# Side-chain chemistry of a minibinder against flagellar protein FlgN

The helical surface of FlgN, a flagellar protein from a Deltaproteobacteria bacterium, mixes leucine, isoleucine and valine with charged residues. A binder must cover the hydrophobic parts without stranding the charges beside them. The structures and binding effects described here are computed predictions, not measurements.

Target sequence: MSNLLELYREQIRLLEELLELLRRDAQIIKSGSVEALDELIESNKKKETLALKVKVIEEEKRRLEADQGQAEEFEDRIRAIVQEIAQQGERNRVMLEGSLSLVRAMLGVLLPPQAYTPQGRPLSEILSRSRGKY

Starting binder, with 84 residues: MSAKKSSKKQAKLAKKLSKVRKKLKKLLKKAKDDDDDDDDDDDDDDDEIKEEYISILRDLERILIILINMSLAEIADIYLDYNN

Here is the predicted structure of the unmutated complex.
Amino acid sequence: MSNLLELYREQIRLLEELLELLRRDAQIIKSGSVEALDELIESNKKKETLALKVKVIEEEKRRLEADQGQAEEFEDRIRAIVQEIAQQGERNRVMLEGSLSLVRAMLGVLLPPQAYTPQGRPLSEILSRSRGKY
Amino acid sequence: MSAKKSSKKQAKLAKKLSKVRKKLKKLLKKAKDDDDDDDDDDDDDDDEIKEEYISILRDLERILIILINMSLAEIADIYLDYNN
């Protein structure tokens, strides 16, 4: 009982830390700074470590699970944090795609008139149509 | 798939970013040095600066694509592992 309770508490702590890193990542991405991207890479290393620790705890919980019936509050909390993590991760991805679109727009201004495909369309039009259309 | 493979990918990404930062630092220093008091600048220096800036943007584009793909994989790992 106390070992399982400690596993739930630790899993929640690790997930909260992961969420905090994702929230800090959002500020890094918003800054638009090339220097800040080093911080994003370091954050990725930390998030990977946290995700592995959470996975180990989940495997230990499954081994200890002769269902005790008292875990529902912890599982509800964990499920809520996982949803927040997914939502923040999606927002961060959308912001990164915005940064990518800005870089591509700058390239479009600076590059000479584009090479065309065999069908006579500009290469930049095809790239923006094929994946940039939701 | 192992954490070692993801760690190698992040190390490679950090190396690419370090090269981008070095290119950017050189470009900014070169742009400041064009304020020298000698005669009128020729257009060759401006073309070289433009080409270097394009090179930096292409490297940054590649870095951002990798970061977007890593963000997708990270979220999927956590969400799928928990909901199984």
């Amino acid at each position: 009982m106390s070992n399982l309770l400690e596993l739930y508490r630790e899993q929640i702590r690790l997930l909260e830390e992961l969420l905090e890193l994702l929230r800090r990542d959002a500020q890094i991405i918003k800054s638009g700074s090339v220097e800040a991207l080093d911080e994003l890479i370091e954050s990725n290393k930390k998030k990977e470590t946290l995700a592995l620790k959470v996975k180990v705890i989940e495997e230990e919980k499954r081994r200890l699970e002769a269902d005790q019936g008292q875990a529902e509050e912890f599982e509800d909390r964990i499920r809520a944090i996982v949803q927040e993590i997914a939502q923040q991760g999606e927002r961060n991805r959308v912001m990164l795609e915005g940064s990518l679109s800005l870089v591509r727009a700058m390239l479009g201004v600076l590059l000479p008139p584009q090479a065309y495909t065999p069908q006579g369309r500009p290469l930049s039009e095809i790239l923006s149509r094929s994946r940039g259309k939701y | 798939m192992s954490a070692k493979k993801s760690s190698k990918k992040q190390a490679k990404l950090a190396k690419k970013l370090s090269k981008v930062r070095k290119k950017l630092k050189k470009l900014l220093k070169k742009a400041k040095d064009d304020d020298d008091d000698d005669d009128d600048d020729d257009d060759d220096d401006d073309d070289e600066i433009k080409e270097e800036y394009i090179s930096i943007l292409r490297d940054l584009e590649r870095i951002l694509i990798i970061l977007i793909n890593m963000s997708l994989a990270e979220i999927a790992d956590i969400y799928l592992d928990y909901n199984n």

Each step mutates the template, meaning the best design so far, and is compared with it. Mutated residues belong to the binder, and the partners they touch belong to the target. Binder positions up to 24 lie in helix 1, and positions 47 to 82 in helix 2.

## Step 1: Leu13 to His, Lys50 to His, Leu60 to Met, Leu64 to Ser

Leu13 rests on target Ile41, Lys50 hydrogen-bonds to the Leu110 backbone, Leu60 meets Val103, and Leu64 covers Ser99 and Leu100. The variant ranks far lower, and no reliable complex emerges. Polar groups at 13 and 64 plausibly suit their hydrophobic partners poorly.

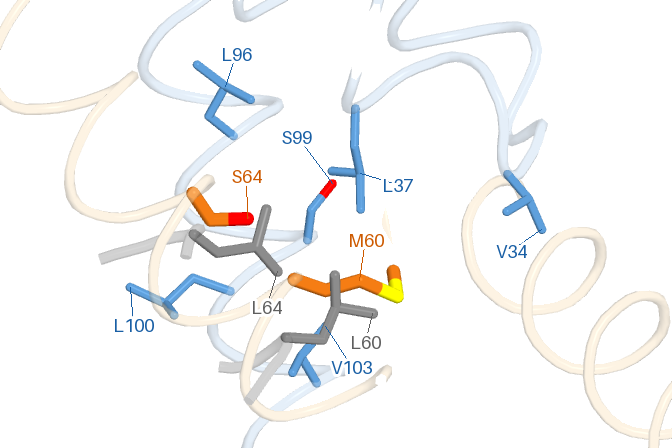
Leu64 to Ser and Leu60 to Met near target Leu100 and Val103, with old side chains gray, new ones orange and target residues blue. The close-ups each come from a single predicted structure, whose polar contacts are dashed; the text counts only contacts that most of the models share.

## Step 2: Glu61 to Asp, Leu72 to Val

Glu61 lies against target Leu100 and forms a salt bridge with Arg104, while Leu72 touches Arg93. Shortening both is computed to be strongly unfavorable. The binder's placement becomes uncertain. Aspartate keeps the charge but may lack the reach.

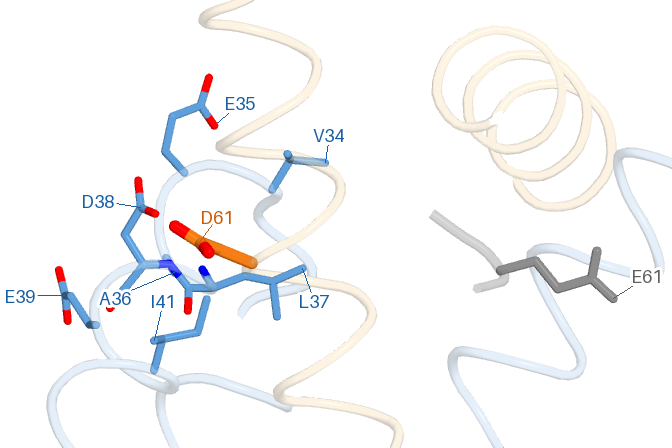
Glu61 to Asp, overlaid on the template's pose, with target Val34, Leu37 and Asp38.

## Step 3: Ala3 to Leu, Leu13 to Ile, Glu61 to Gln, Ile65 to Tyr

Ala3 grazes target Glu48 and Leu52, Leu13 contacts Ile41, Glu61 pairs with Arg104, and Ile65 meets Leu100. A much weaker binder is expected. The pose shifts: Ile13 leaves Ile41, Gln61 loses Arg104, and Tyr65 sits against Leu96 and Glu97. The missing salt bridge may contribute.

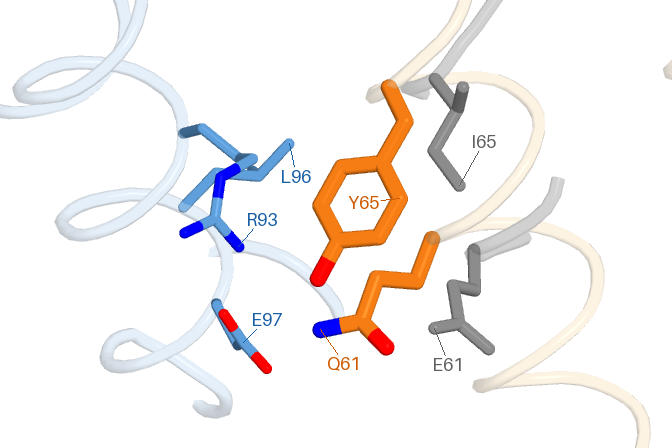
Glu61 to Gln and Ile65 to Tyr near target Arg93, Leu96 and Glu97, with the old binder overlaid on the new pose.

## Step 4: Gln10 to Leu, Arg21 to Lys, Asp42 to Pro, Tyr53 to Met

Gln10 touches target Asn44 and Lys45, Arg21 meets Glu35 and Asp38, and Tyr53 covers Met106 and Leu110. Asp42 lies in a loop without a partner. The ranking is essentially unchanged. Leu10 retains both neighbors, Lys21 keeps the Asp38 salt bridge and Met53 keeps Leu110, which apparently suffices.

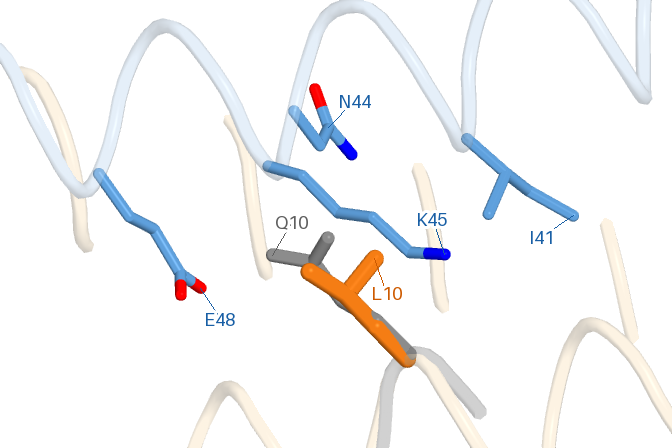
Gln10 to Leu beside target Asn44 and Lys45.

## Step 5: Tyr53 to His, Leu72 to Tyr

Tyr53 spans target Met106 and Leu110, and Leu72 leans on Arg93. This pair is computed to be neutral. His53 still reaches Leu110 and Tyr72 still reaches Arg93, suggesting some latitude at both positions.

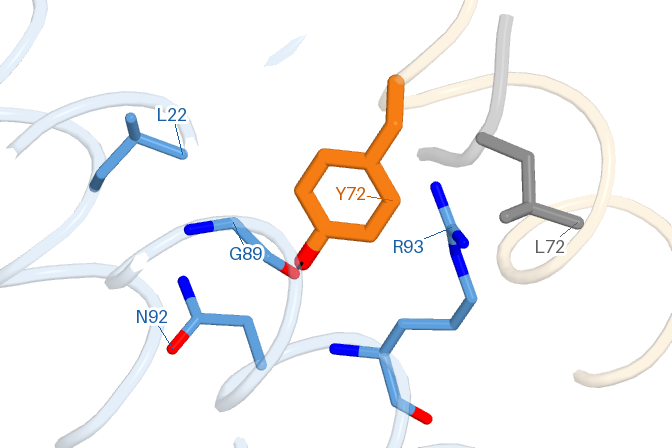
Leu72 to Tyr near target Asn92 and Arg93.

## Step 6: Ser7 to Thr, Leu17 to Thr, Glu74 to Arg, Tyr82 to Arg

Ser7 brushes target Glu48, and Glu74 brushes Asn44 and Lys47. Leu17 sits against Leu37, Asp38 and Ile41, while Tyr82 contacts Glu58, Glu75, Ile78 and Val82. The combination ranks far lower, with no dependable binding geometry. Lost hydrophobic surface at 17 and 82 is one likely cause.

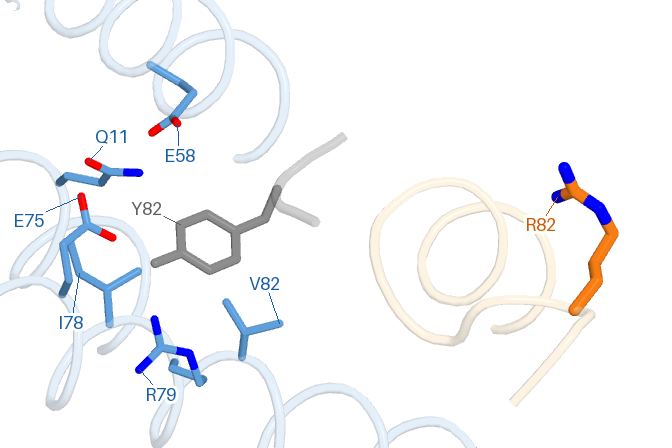
Tyr82 to Arg, overlaid on the template's pose, near target Glu58, Ile78 and Val82.

## Step 7: Glu61 to Gly, Glu74 to Lys

Glu61 holds target Arg104, whereas Glu74 only skirts Asn44 and Lys47. The result is expected to be a weaker binder. Lys74 reaches Glu48, but Gly61 forms no salt bridge. Glycine also tends to destabilize helices, so it is a plausible liability.

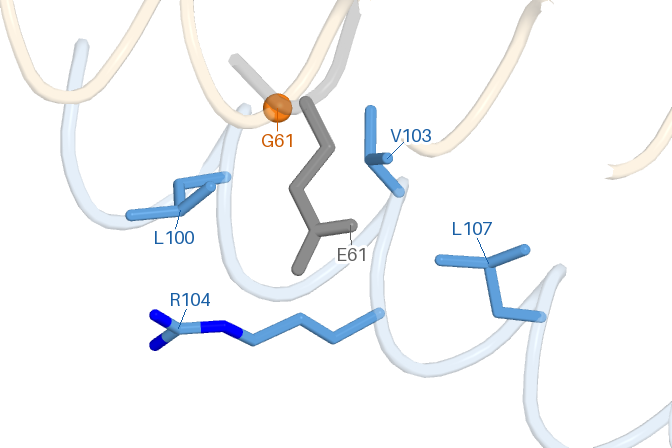
Glu61 to Gly opposite target Leu100, Val103 and Arg104.

## Step 8: Leu57 to Phe, Arg58 to Met, Met70 to Asn, Leu72 to Ile

Leu57 nestles among target Val103, Met106 and Leu107. Arg58 touches Leu107, Leu72 touches Arg93, and Met70 has no lasting partner. The set is computed to be unfavorable. Phe57 adds Leu110 and Met58 adds Leu127, although binder Gln10 loses its hydrogen bond to the Lys45 backbone. These contacts do not clearly explain the decline.

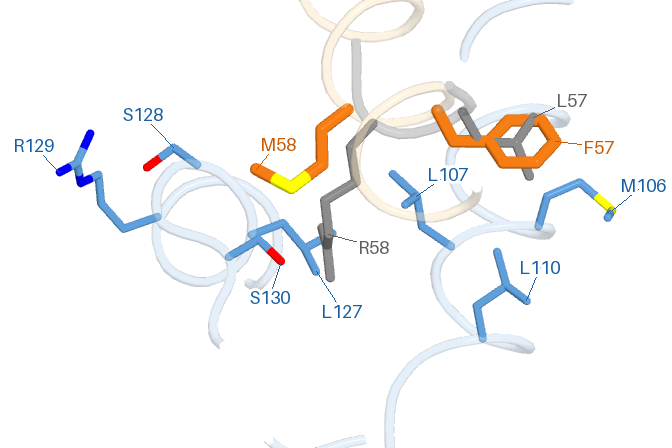
Leu57 to Phe and Arg58 to Met with target Met106, Leu107, Leu110 and Leu127.

## Step 9: Leu13 to Arg, Ile65 to Val

Leu13 covers target Ile41, and Ile65 covers Leu100. The variant ranks lower. Val65 keeps its partner, but Arg13 finds none, and binder Ser6 and Gln10 lose their hydrogen bonds. A charge facing Ile41 may displace helix 1.

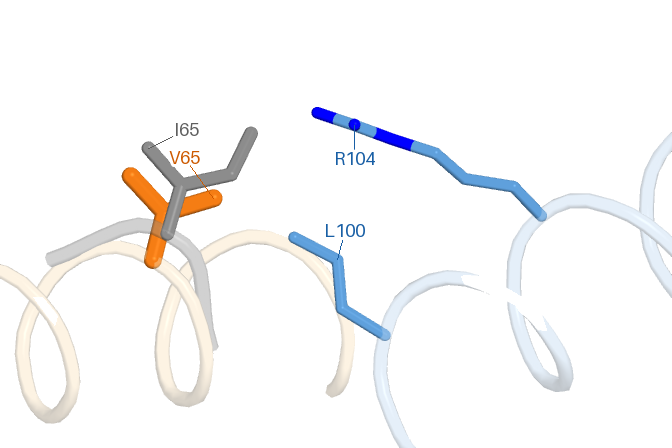
Ile65 to Val near target Leu100 and Arg104.

## Step 10: Ala3 to Val, Lys50 to Glu, Ile68 to Asp, Asp81 to Asn

Ala3 and Asp81 make only glancing contacts. Lys50 binds the backbone of target Leu110, and Ile68 lies among Arg93, Leu96, Glu97 and Leu100. Binding is expected to be much weaker, and the complex is poorly defined. Asp68 would put a charge against leucines, and Glu50 cannot donate a side-chain hydrogen bond.

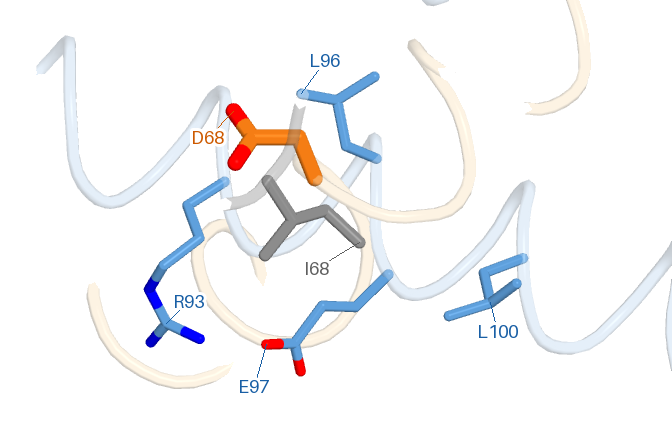
Ile68 to Asp, overlaid on the template's pose, among target Arg93, Leu96, Glu97 and Leu100.

## Step 11: Gln10 to Ala, Leu64 to Met

Gln10 touches target Asn44 and hydrogen-bonds to the Lys45 backbone, while Leu64 meets Ser99 and Leu100. Together the mutations are computed to be unfavorable. Met64 gains Leu37, but Ala10 loses Asn44 and the hydrogen bond. Since leucine was tolerated at 10, lost bulk may matter more than the bond.

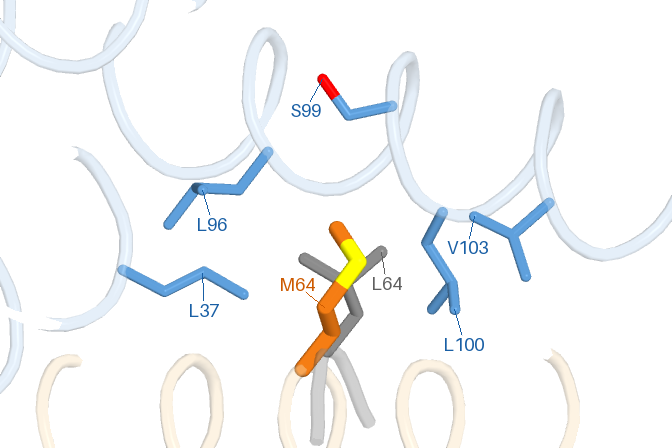
Leu64 to Met near target Leu37, Ser99 and Leu100.

## Step 12: Met70 to Leu, Tyr82 to Leu

Met70 has no regular partner. Tyr82 contacts target Glu58, Ile78 and Val82 and hydrogen-bonds to Glu75. This design ranks higher and becomes the template. Leu82 now lies against Leu15, Val54 and Glu58, binder Asp81 gains Lys55, and Leu70 just brushes Asn44. A compact aliphatic group may fit the site at 82 better, though neither mutation is tested alone.

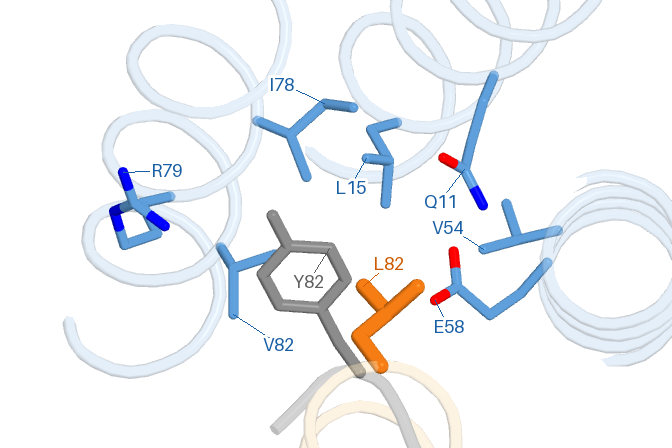
Tyr82 to Leu among target Leu15, Val54 and Glu58.

## Step 13: Ser7 to Lys, Asp47 to Trp, Leu57 to Ile, Asp81 to Glu

Ser7 grazes target Glu48, Asp47 has no partner, Leu57 touches Val103, Met106 and Leu107, and Asp81 meets Lys55. The computed effect is strongly unfavorable. Glu81 comes against like-charged Glu58, and Ile57 loses Val103. Isoleucine branches nearer the backbone, so it may fill leucine's space poorly.

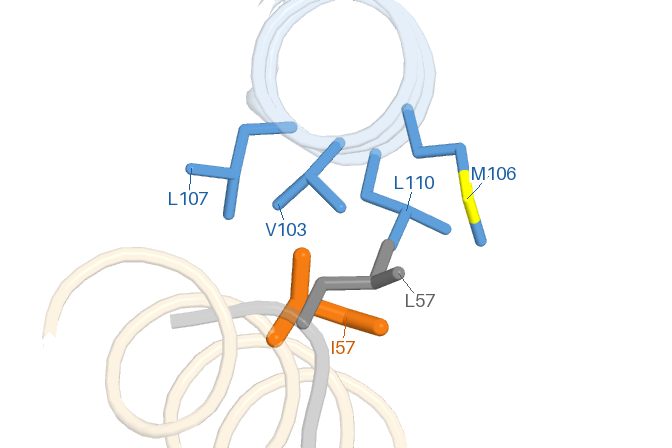
Leu57 to Ile with target Val103, Met106 and Leu107.

## Step 14: Lys50 to Arg, Leu64 to Phe, Ser71 to Asn, Tyr79 to Glu

Lys50 now simply rests on target Leu110, and Leu64 on Ser99 and Leu100. Ser71 skims Gly89 and Arg93, and Tyr79 covers Val82 and Ala86. The variant is expected to be a stronger binder, and its mutations join those of step 12 in the template.

Phe64 extends to target Leu37, Leu96 and Val103, bridging separate helical segments. Arg50 and Asn71 hydrogen-bond to the backbones of Leu110 and Gly89, respectively, while Glu79 largely withdraws. Broader hydrophobic cover and the added bonds probably share the credit.

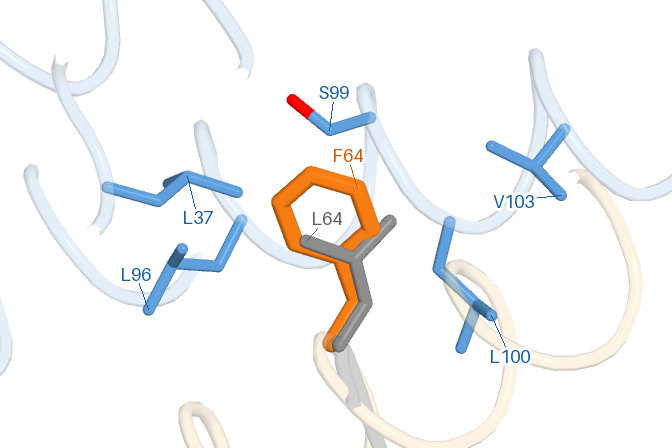
Leu64 to Phe amid target Leu37, Leu96, Leu100 and Val103.

## Step 15: Leu13 to Tyr, Leu57 to Ile, Leu67 to Val, Asn71 to His

Leu13 contacts target Ile41, Leu57 the patch around Met106, and Leu67 both Leu40 and Leu96. Asn71 binds the Gly89 backbone. The design ranks far lower and has no well-defined placement. Reshaping these leucines may spoil the fit, and Ile57 also featured in step 13.

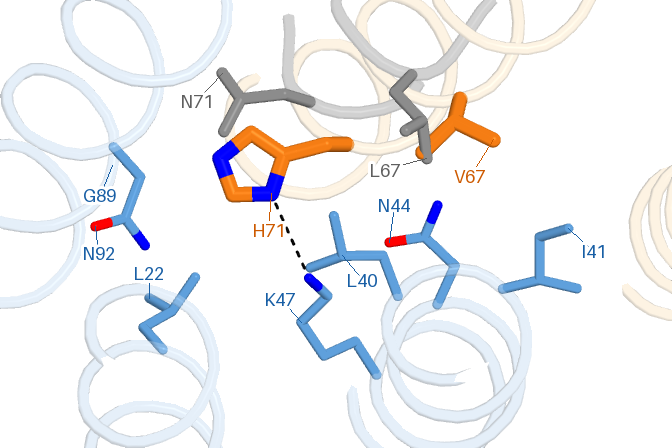
Asn71 to His and Leu67 to Val near target Leu40, Gly89 and Asn92.

## Step 16: Leu57 to Asn, Arg58 to Val, Glu61 to Lys, Asn84 to Pro

Leu57 and Arg58 share target Leu107, Glu61 pairs with Arg104, and terminal Asn84 grazes Arg62. A much weaker binder is expected, with no trustworthy pose. Asn57 would bring an amide into a hydrophobic patch, and Lys61 would likely repel Arg104.

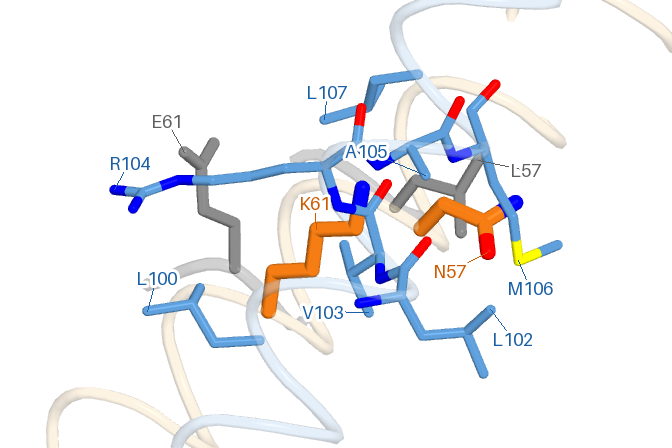
Leu57 to Asn and Glu61 to Lys, overlaid on the template's pose, near target Val103, Arg104 and Leu107.

## Step 17: Leu24 to Met, Asn69 to Lys

Neither Leu24 nor Asn69 touches the target consistently. The variant ranks level with the template, which is retained. Met24 reaches target Val34 and Lys69 stays unpartnered, so both positions appear peripheral.

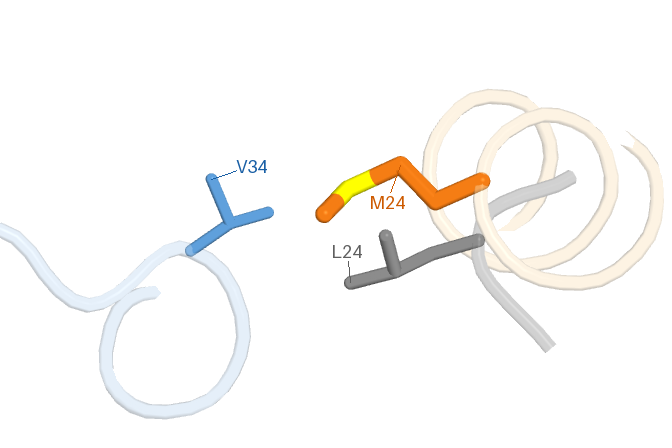
Leu24 to Met beside target Val34.

## Step 18: Glu74 to Gln, Ile75 to Val

In this template Glu74 forms a salt bridge with target Lys47, and Ile75 covers Ala86 and Gly89. The computed difference is negligible. Gln74 still touches Lys47 and Val75 keeps Ala86, suggesting that this salt bridge is dispensable.

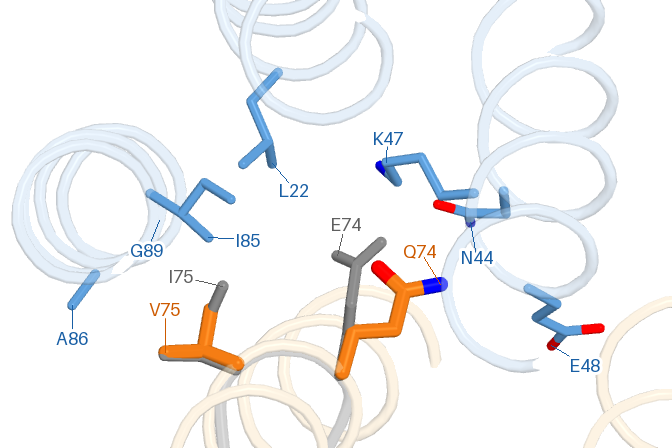
Ile75 to Val and Glu74 to Gln near target Lys47, Ala86 and Gly89.

## Step 19: Leu13 to Phe, Leu24 to Trp, Asn71 to Glu, Leu72 to Tyr

Leu13 meets target Ile41, Leu24 is free, Asn71 binds the Gly89 backbone, and Leu72 touches Arg93. The set is computed to be strongly unfavorable. Phe13 adds Leu40, and Trp24 hydrogen-bonds to Glu35. Glu71 gains Lys47 and Asn92, but gives up the backbone bond and approaches negative Asp25. Tyr72 was tolerated in step 5, so suspicion falls mainly on Glu71 or the other aromatics.

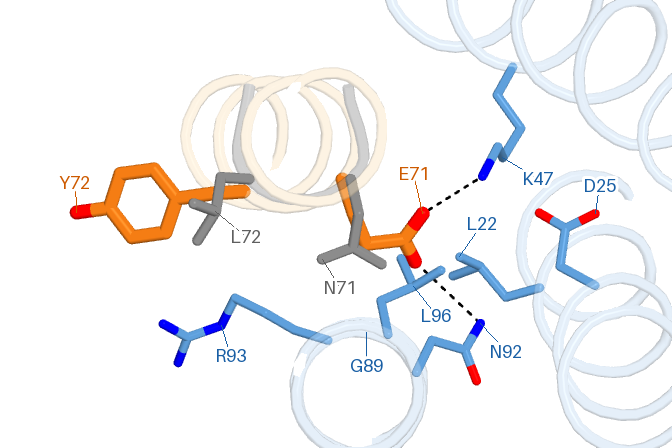
Asn71 to Glu and Leu72 to Tyr near target Asp25, Lys47 and Arg93.

## The resulting design

The best design is that of step 14, which ranks higher than the start and has a confidently predicted interface. It carries Lys50 to Arg, Leu64 to Phe, Met70 to Leu, Ser71 to Asn, Tyr79 to Glu and Tyr82 to Leu.

Final sequence: MSAKKSSKKQAKLAKKLSKVRKKLKKLLKKAKDDDDDDDDDDDDDDDEIREEYISILRDLERIFIILINLNLAEIADIELDLNN

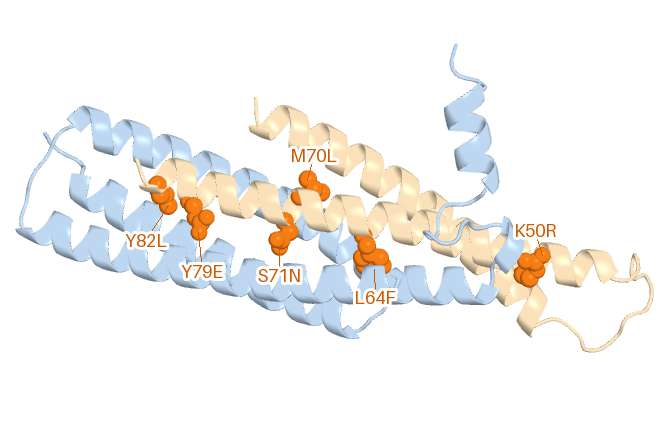
The final complex, with the target pale blue, the binder pale orange and side chains that differ from the start as orange spheres.

## What FlgN asks of a binder

Because mutations came in groups, single-position preferences are inferences. The predictions favor a hydrophobic face on binder helix 2, with Leu57, Phe64, Leu67 and Ile68 covering the target from Leu96 to Leu107, plus Leu37 and Leu40. Binder Leu82 suits target Leu15 and Val54, while binder Leu13 and Leu17 hold helix 1 against target Ile41.

Among polar groups, they favor binder Glu61 opposite target Arg104, a positive residue at 21 opposite target Asp38, and hydrogen-bond donors at 50 and 71. Binder positions 53, 69 and 75 appear more forgiving.

They disfavor polar or charged residues on the hydrophobic face and a negative charge at 71, near target Asp25. Every variant replacing binder Leu13, Leu57 or Glu61 ranks lower, even with similar side chains, so exact shape and reach appear to matter there.